User: The target is an SCP domain-containing protein from Brassicaceae, possibly just one domain of it, and the binder is an 87-residue minibinder.

Target sequence: MVVTALVLAFAAPLNAQDGPQDYLSALNRVRSQVYVGPLVWHEMLAGYARSYARLRGDCHLILANAPYGKTIAAFFSDDSAVQAVSLWAMVRPQYNYQTNTCAAGTNCLQYTQVVWRKSVSVGCAKVRCDNGGTFFACYYDPKGNIPGERPY

Starting binder: DLRSLNGAEEILELLKAIFSNPNATLEDLQTVYYHVEKNIKGLKRIKKKSKDPKVIARASYYIKKFEKLRKYGDKKIAEKREEDARQ

Structure prediction before any mutation:
């Protein structure tokens, strides 16, 4: 009942710098729930994520134009990779698998990108914003959310 | 700086939509509730540290919105717990 609330943070307490395994463990747990294979870390994608995150010291939720899949999150506080993935995954109820649609008036595309079966690689980064908040970006390759295709 | 608050509306709408979804599990609702609490804490810190009256006013506006959403979340979680108890 509260088992998922106890999903492990990285070994250090929550204010430590997130490493690749913190993102991978959280993302791959969500993917395993729908029987999708695990992502592997790709440093080039993490480089793109770092470059984009540096532009977002304002914590503004703007999607970059790039040939990769993307998920982004912004928090008003210091937060962790696990919490960013939690934000993306929690929109799962908004996705209707039978119709392959998001609930009317909502956007579930960050969830469908996380569980996109054909995506193989991921790279992520976070930055502390000027206001003390935190901005996250993950890049996925191959890109998901192809119109007309199911995530799984 | 007002730019630092631009995401507040998007987050508020996301969390509200999940609280309103009849297919959300108790776990989904508890996760949303956690994020509501985090947003309130973060906005209060921004308000306390800011010297810009426009930022203070806008942070205050969103704090009220998230606190209202938290009350709604309390209700939805209580309702879901009762529903789950009945099977």
């Amino acid at each position: 009942m509260v088992v998922t609330a106890l999903v492990l943070a990285f070994a250090a307490p929550l204010n430590a710098q997130d490493g690749p395994q913190d993102y991978l463990s959280a993302l791959n747990r969500v993917r395993s729930q729908v029987y999708v294979g695990p992502l592997v870390w790709h440093e080039m994608l993490a480089g793109y994520a770092r470059s984009y995150a540096r532009l977002r010291g304002d914590c503004h939720l703007i999607l970059a134009n790039a040939p990769y899949g993307k998920t982004i999150a912004a928090f008003f506080s210091d937060d962790s990779a696990v919490q960013a993935v939690s934000l993306w995954a929690m929109v799962r109820p908004q996705y209707n698998y039978q119709t392959n649609t998001c609930a009317a008036g909502t956007n579930c595309l960050q969830y469908t990108q996380v569980v996109w079966r054909k995506s193989v690689s991921v790279g992520c980064a976070k930055v502390r914003c000027d206001n003390g908040g935190t901005f996250f970006a993950c890049y996925y390759d191959p890109k998901g959310n192809i119109p007309g295709e199911r995530p799984y | 700086d007002l730019r630092s608050l631009n995401g507040a509306e998007e987050i508020l709408e996301l969390l509200k939509a999940i609280f309103s979804n009849p297919n959300a599990t108790l776990e989904d609702l508890q996760t949303v509730y956690y994020h509501v609490e985090k947003n309130i804490k973060g906005l209060k810190r921004i308000k306390k540290k800011s010297k810009d009256p426009k930022v203070i006013a806008r942070a205050s506006y969103y704090i009220k919105k998230f606190e209202k959403l938290r009350k709604y979340g309390d209700k939805k979680i209580a309702e879901k717990r009762e529903e789950d108890a009945r099977q």

What is the site like?

Expert: The binder's first two helices and nearby loops face a helical stretch of the target running from Q83 to Q94, along with strand and loop residues around F76 and N131. All structures and effects here come from comparing computed models of the complex, not from measurement.

User: Each candidate is compared with the parent sequence, the best binder so far. Is A17G likely to strengthen binding?

Expert: No, it is predicted to be neutral, so alanine stays. A17, in the binder's first helix, only grazes target Q94 and T106. Glycine makes a backbone hydrogen bond to Q94, but its lower helix propensity may cancel any benefit.

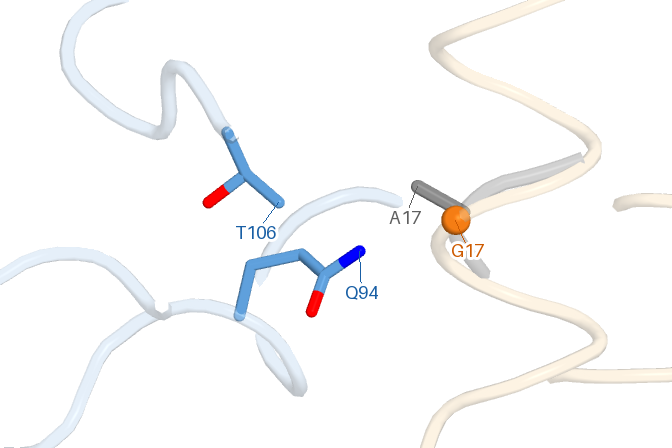
A17G near target Q94 and T106, with the old side chain gray, the new one orange and target residues blue. Here and below, any dashes link polar atoms that lie close in one sampled model; the text goes by what most predictions agree on, which may be fewer bonds.

User: Would H35F strengthen how the binder grips the target?

Expert: No, the predicted grip is far weaker. In the second helix, H35 rests against target F75, L87 and M90 and hydrogen-bonds to S86. Phenylalanine touches the same residues but cannot form that bond, which may explain the loss.

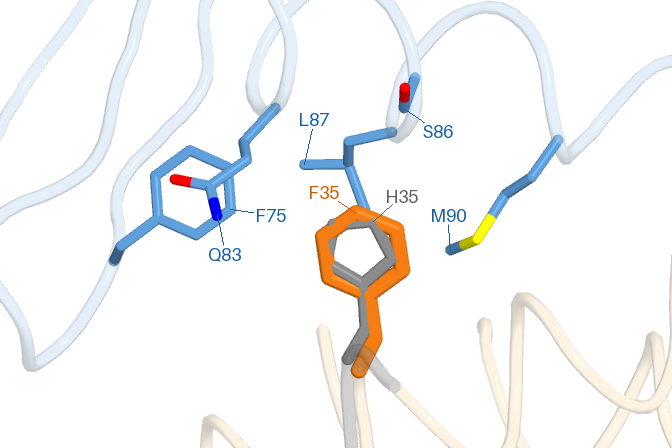
H35F with target F75, Q83, S86, L87 and M90.

User: Consider A17V. Does it raise, lower, or preserve binding?

Expert: It lowers predicted binding. Valine still only brushes target Q94 and T106, while binder L5 loses contact with target F76. A beta-branched residue may sit poorly in this helix.

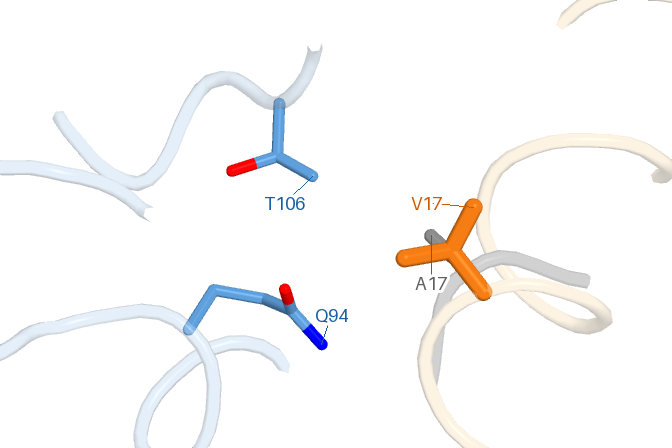
A17V beside target Q94 and T106.

User: Quick sanity check on I46F: gain, loss, or wash?

Expert: A predicted loss. I46, in the second helix, lies against target F76, whereas phenylalanine meets N131 instead. Trading a hydrophobic partner for a polar one is plausibly the cost.

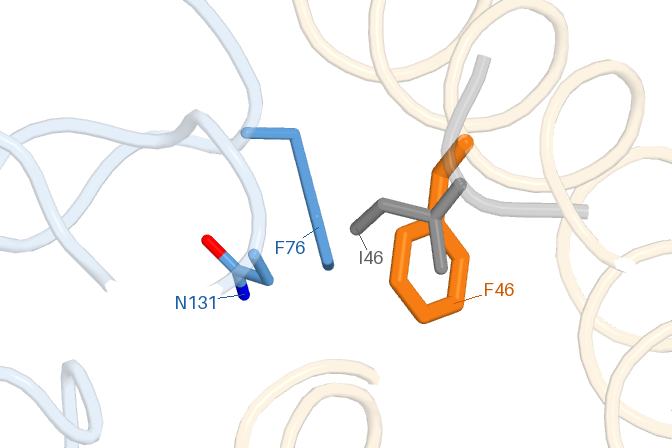
I46F with target F76 and N131.

User: True or false: relative to the parent sequence, L43I would favor binding.

Expert: True in the predictions, and L43I joins the parent sequence. Both side chains reach from the second helix to target F76, and binder L5 loses its F76 contact. Isoleucine's shape may fit better, but the contacts alone don't explain the gain.

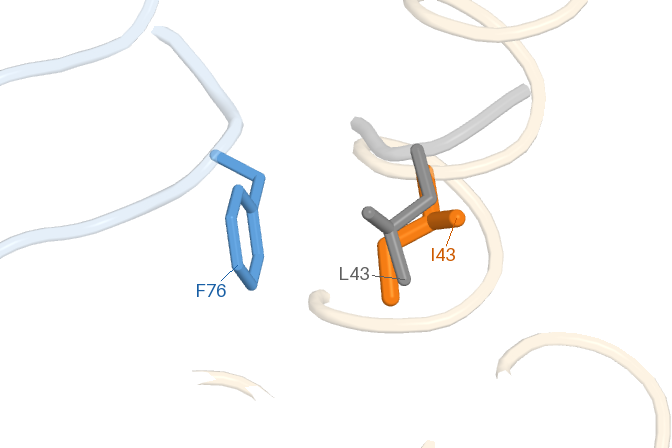
L43I beside target F76.

User: With L43I in place, is H35F likely to strengthen binding?

Expert: No, it is predicted to weaken it. Phenylalanine again keeps the packing but gives up the hydrogen bond to target S86. Binder A17 gains a backbone hydrogen bond to target Q94, while binder R45 loses its hold on target F76, N131 and G132.

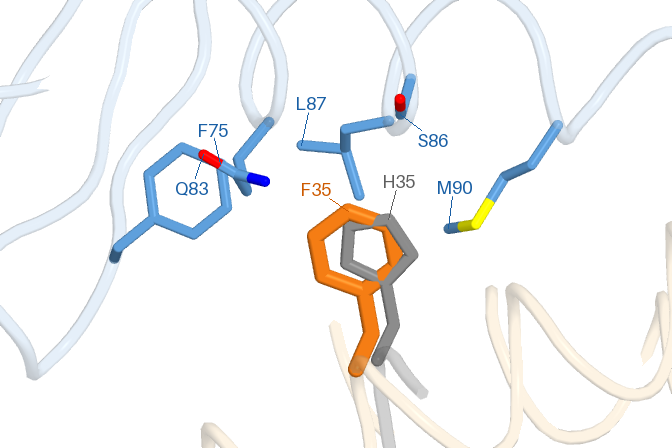
H35F among target F75, Q83, S86, L87 and M90.

User: Would H35L tighten the grip?

Expert: No, the modelled grip is much weaker, so histidine stays. Leucine retains target F75 and M90 but loses L87 and the S86 hydrogen bond, and binder N6 comes away from target H60. Hydrophobic bulk alone seems insufficient here.

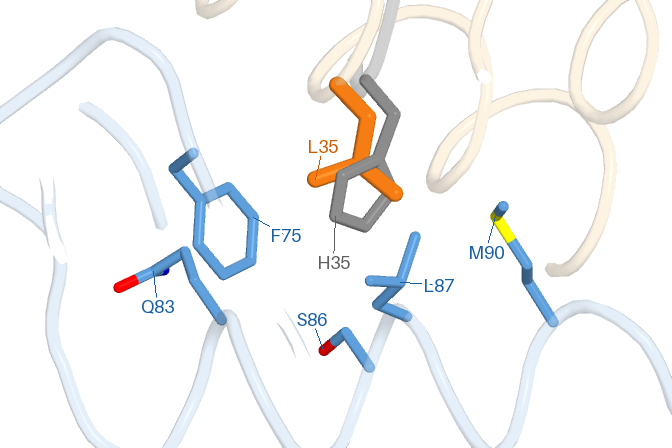
H35L with target F75, Q83, S86, L87 and M90.

User: Consider V32A. Does it raise, lower, or preserve binding?

Expert: It raises predicted binding and is carried forward. Either residue at this second-helix position hardly reaches target M90, but the neighbors change. Binder E27 gains a salt bridge to target R29, T31 meets target S86, and H35 meets target Q83, although binder L14 loses M90. The smaller side chain may let the helix settle more snugly.

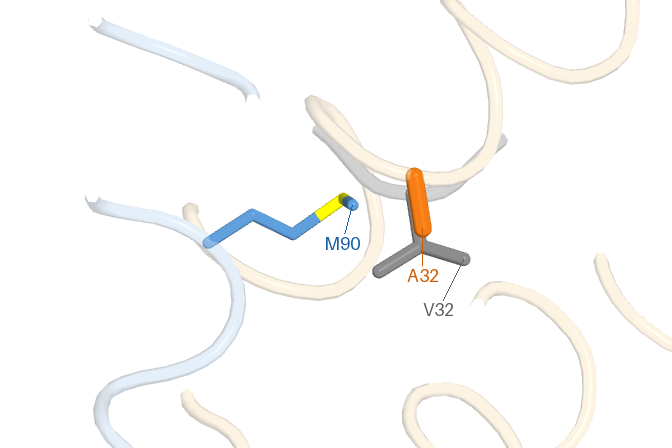
V32A near target M90.

User: Quick check on G42N: gain, loss, or wash?

Expert: A large predicted loss. G42, in the second helix, just skims target F76 and S77. With asparagine, the binder cannot be placed reliably, so its new contacts are unknown. There may be too little room for a side chain.

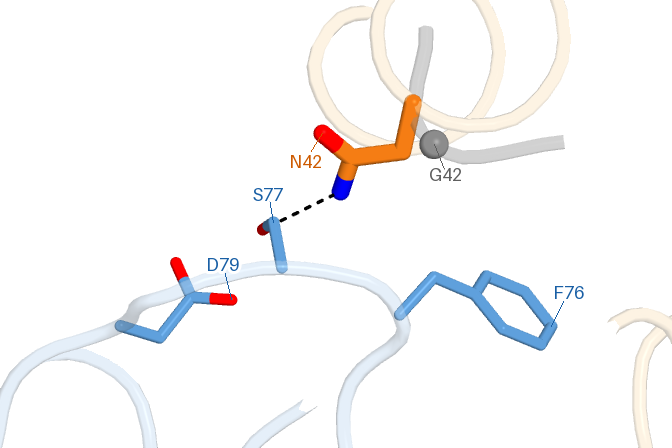
G42N with target F76, S77 and D79.

User: True or false: S4A would favor binding over the parent sequence.

Expert: False; computed binding is essentially unaffected. This binder loop residue hydrogen-bonds to target N131 through its backbone, which alanine does too, so the serine hydroxyl appears dispensable.

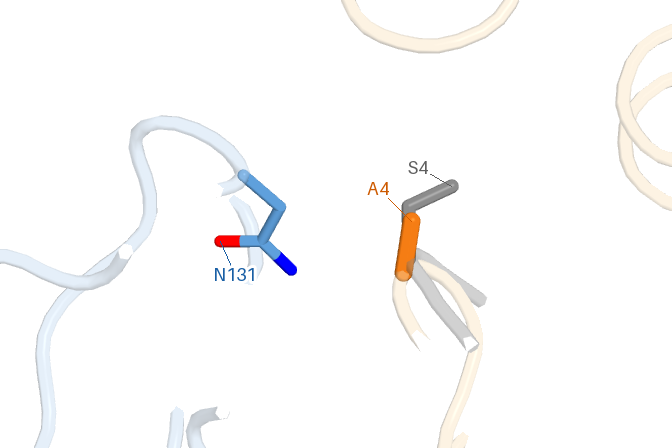
S4A beside target N131.

User: Is S4T likely to strengthen binding?

Expert: No, it is expected to be neutral, and serine stays. Threonine keeps the backbone bond to target N131. Binder L5 regains contact with target F76, without evident benefit.

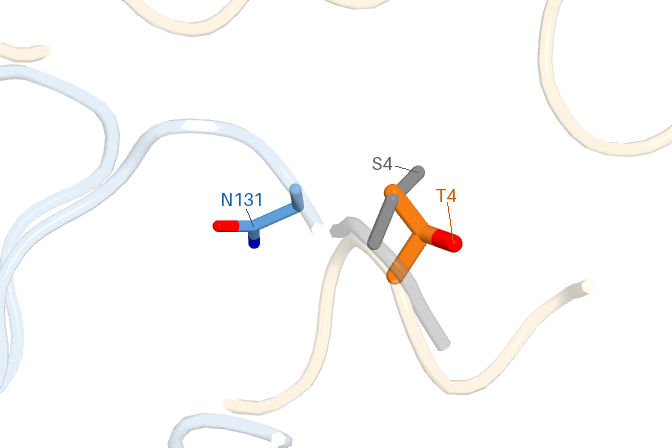
S4T beside target N131.

User: Would D28E strengthen the binder's hold?

Expert: Yes, predicted binding strengthens, and D28E enters the parent sequence. In the second helix, both acids form a salt bridge with target R92 and lean on P93; elsewhere, binder I18 loses target M90. Glutamate's extra reach may improve the bridge's geometry, though no new contact accounts for the gain.

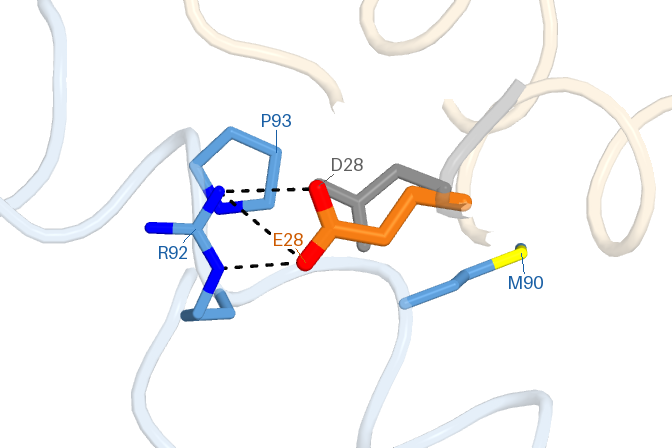
D28E with target M90, R92 and P93.

User: Consider R45A. Does it raise, lower, or preserve binding?

Expert: It preserves predicted binding, and the parent sequence is unchanged. From the second helix, R45 hydrogen-bonds to the backbone of target F76 and N131 and touches G132, while alanine makes no lasting contact. Perhaps those bonds only just repay the cost of ordering and desolvating an arginine.

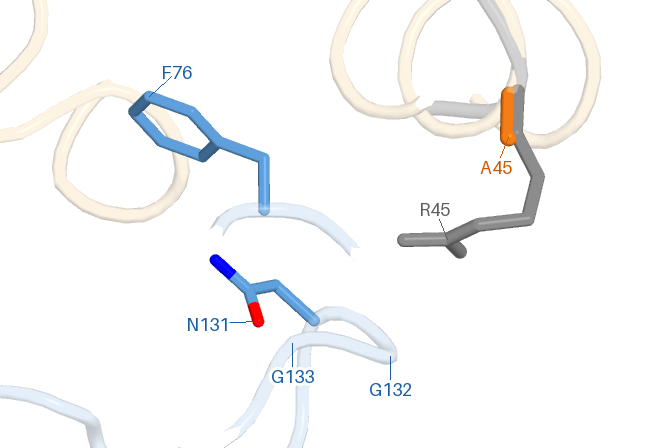
R45A with target F76, N131, G132 and G133.

User: Quick sanity check on G42M: gain, loss, or wash?

Expert: A large loss in the predictions. Glycine's light touch on target F76 and S77 gives way to a complex with no dependable arrangement. Polar asparagine and hydrophobic methionine fare similarly, suggesting that size is the problem.

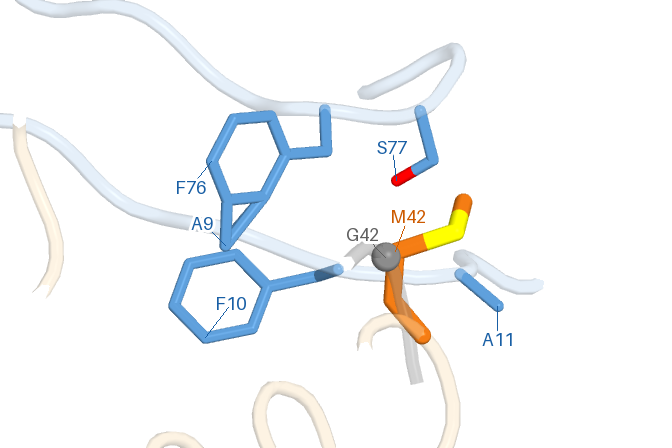
G42M with target A9, F10, A11, F76 and S77.

User: True or false: relative to the parent sequence, I18V would favor binding.

Expert: False; modelled binding stays about level, so isoleucine remains. I18, in the first helix, sits against target V91 and Q94, whereas valine meets M90 and V91. Binder E27 also loses its salt bridge to target R29. Either branched side chain seems to cover this hydrophobic patch adequately.

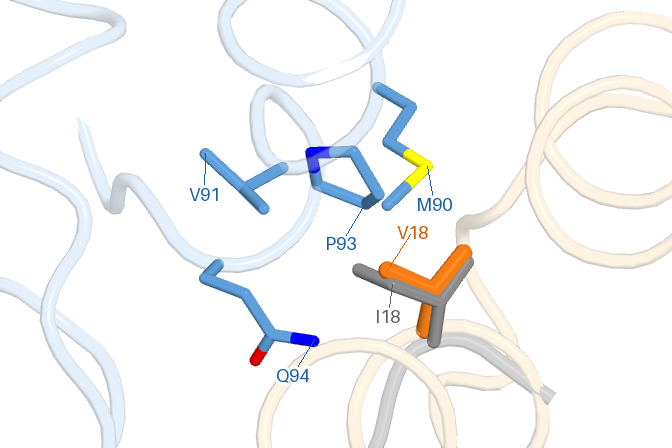
I18V with target M90, V91, P93 and Q94.

User: Is R3Q likely to strengthen binding?

Expert: No, it is predicted to be neutral and is not kept. Binder loop residue R3 grazes target D58, and glutamine grazes D58 and H60. Binder N6 gains a hydrogen bond to H60, but this edge of the interface seems to contribute little.

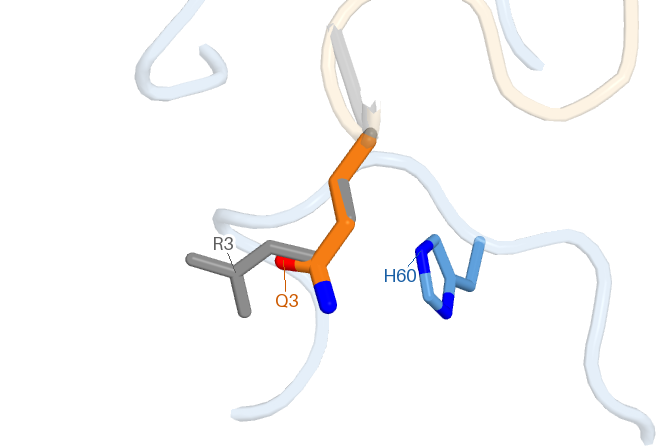
R3Q near target H60.

User: Which candidate is best overall?

Expert: The one carrying D28E/V32A/L43I. It is predicted to bind far better than the starting binder, with a confidently modelled interface.

Final binder: DLRSLNGAEEILELLKAIFSNPNATLEELQTAYYHVEKNIKGIKRIKKKSKDPKVIARASYYIKKFEKLRKYGDKKIAEKREEDARQ

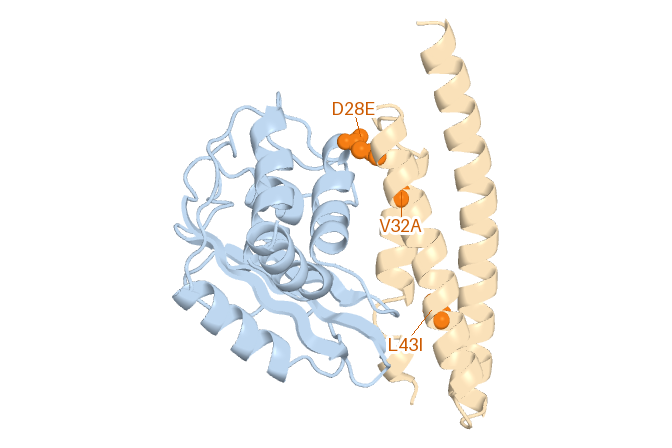
The whole final complex, with the target pale blue, the binder pale orange and the D28E/V32A/L43I side chains as orange spheres.

User: What does this target want from a binder?

Expert: The predictions favor hydrophobic cover for two target patches: F76, met by binder A8, I43 and I46, and the surface around M90 and V91, met by binder L14, L15 and I18. Isoleucine is preferred over leucine at 43, while valine also serves at 18. At binder position 35 they favor histidine, which combines packing with a hydrogen bond to target S86. They also favor glutamate at 28, facing target R92, and small residues at 32 and 42, alanine and glycine respectively.

The substitutions they disfavor are phenylalanine or leucine at 35, asparagine or methionine at 42, phenylalanine at 46 and valine at 17. Binder positions 3, 4 and 45 tolerate the changes tried, so a contact in a model need not add to predicted binding.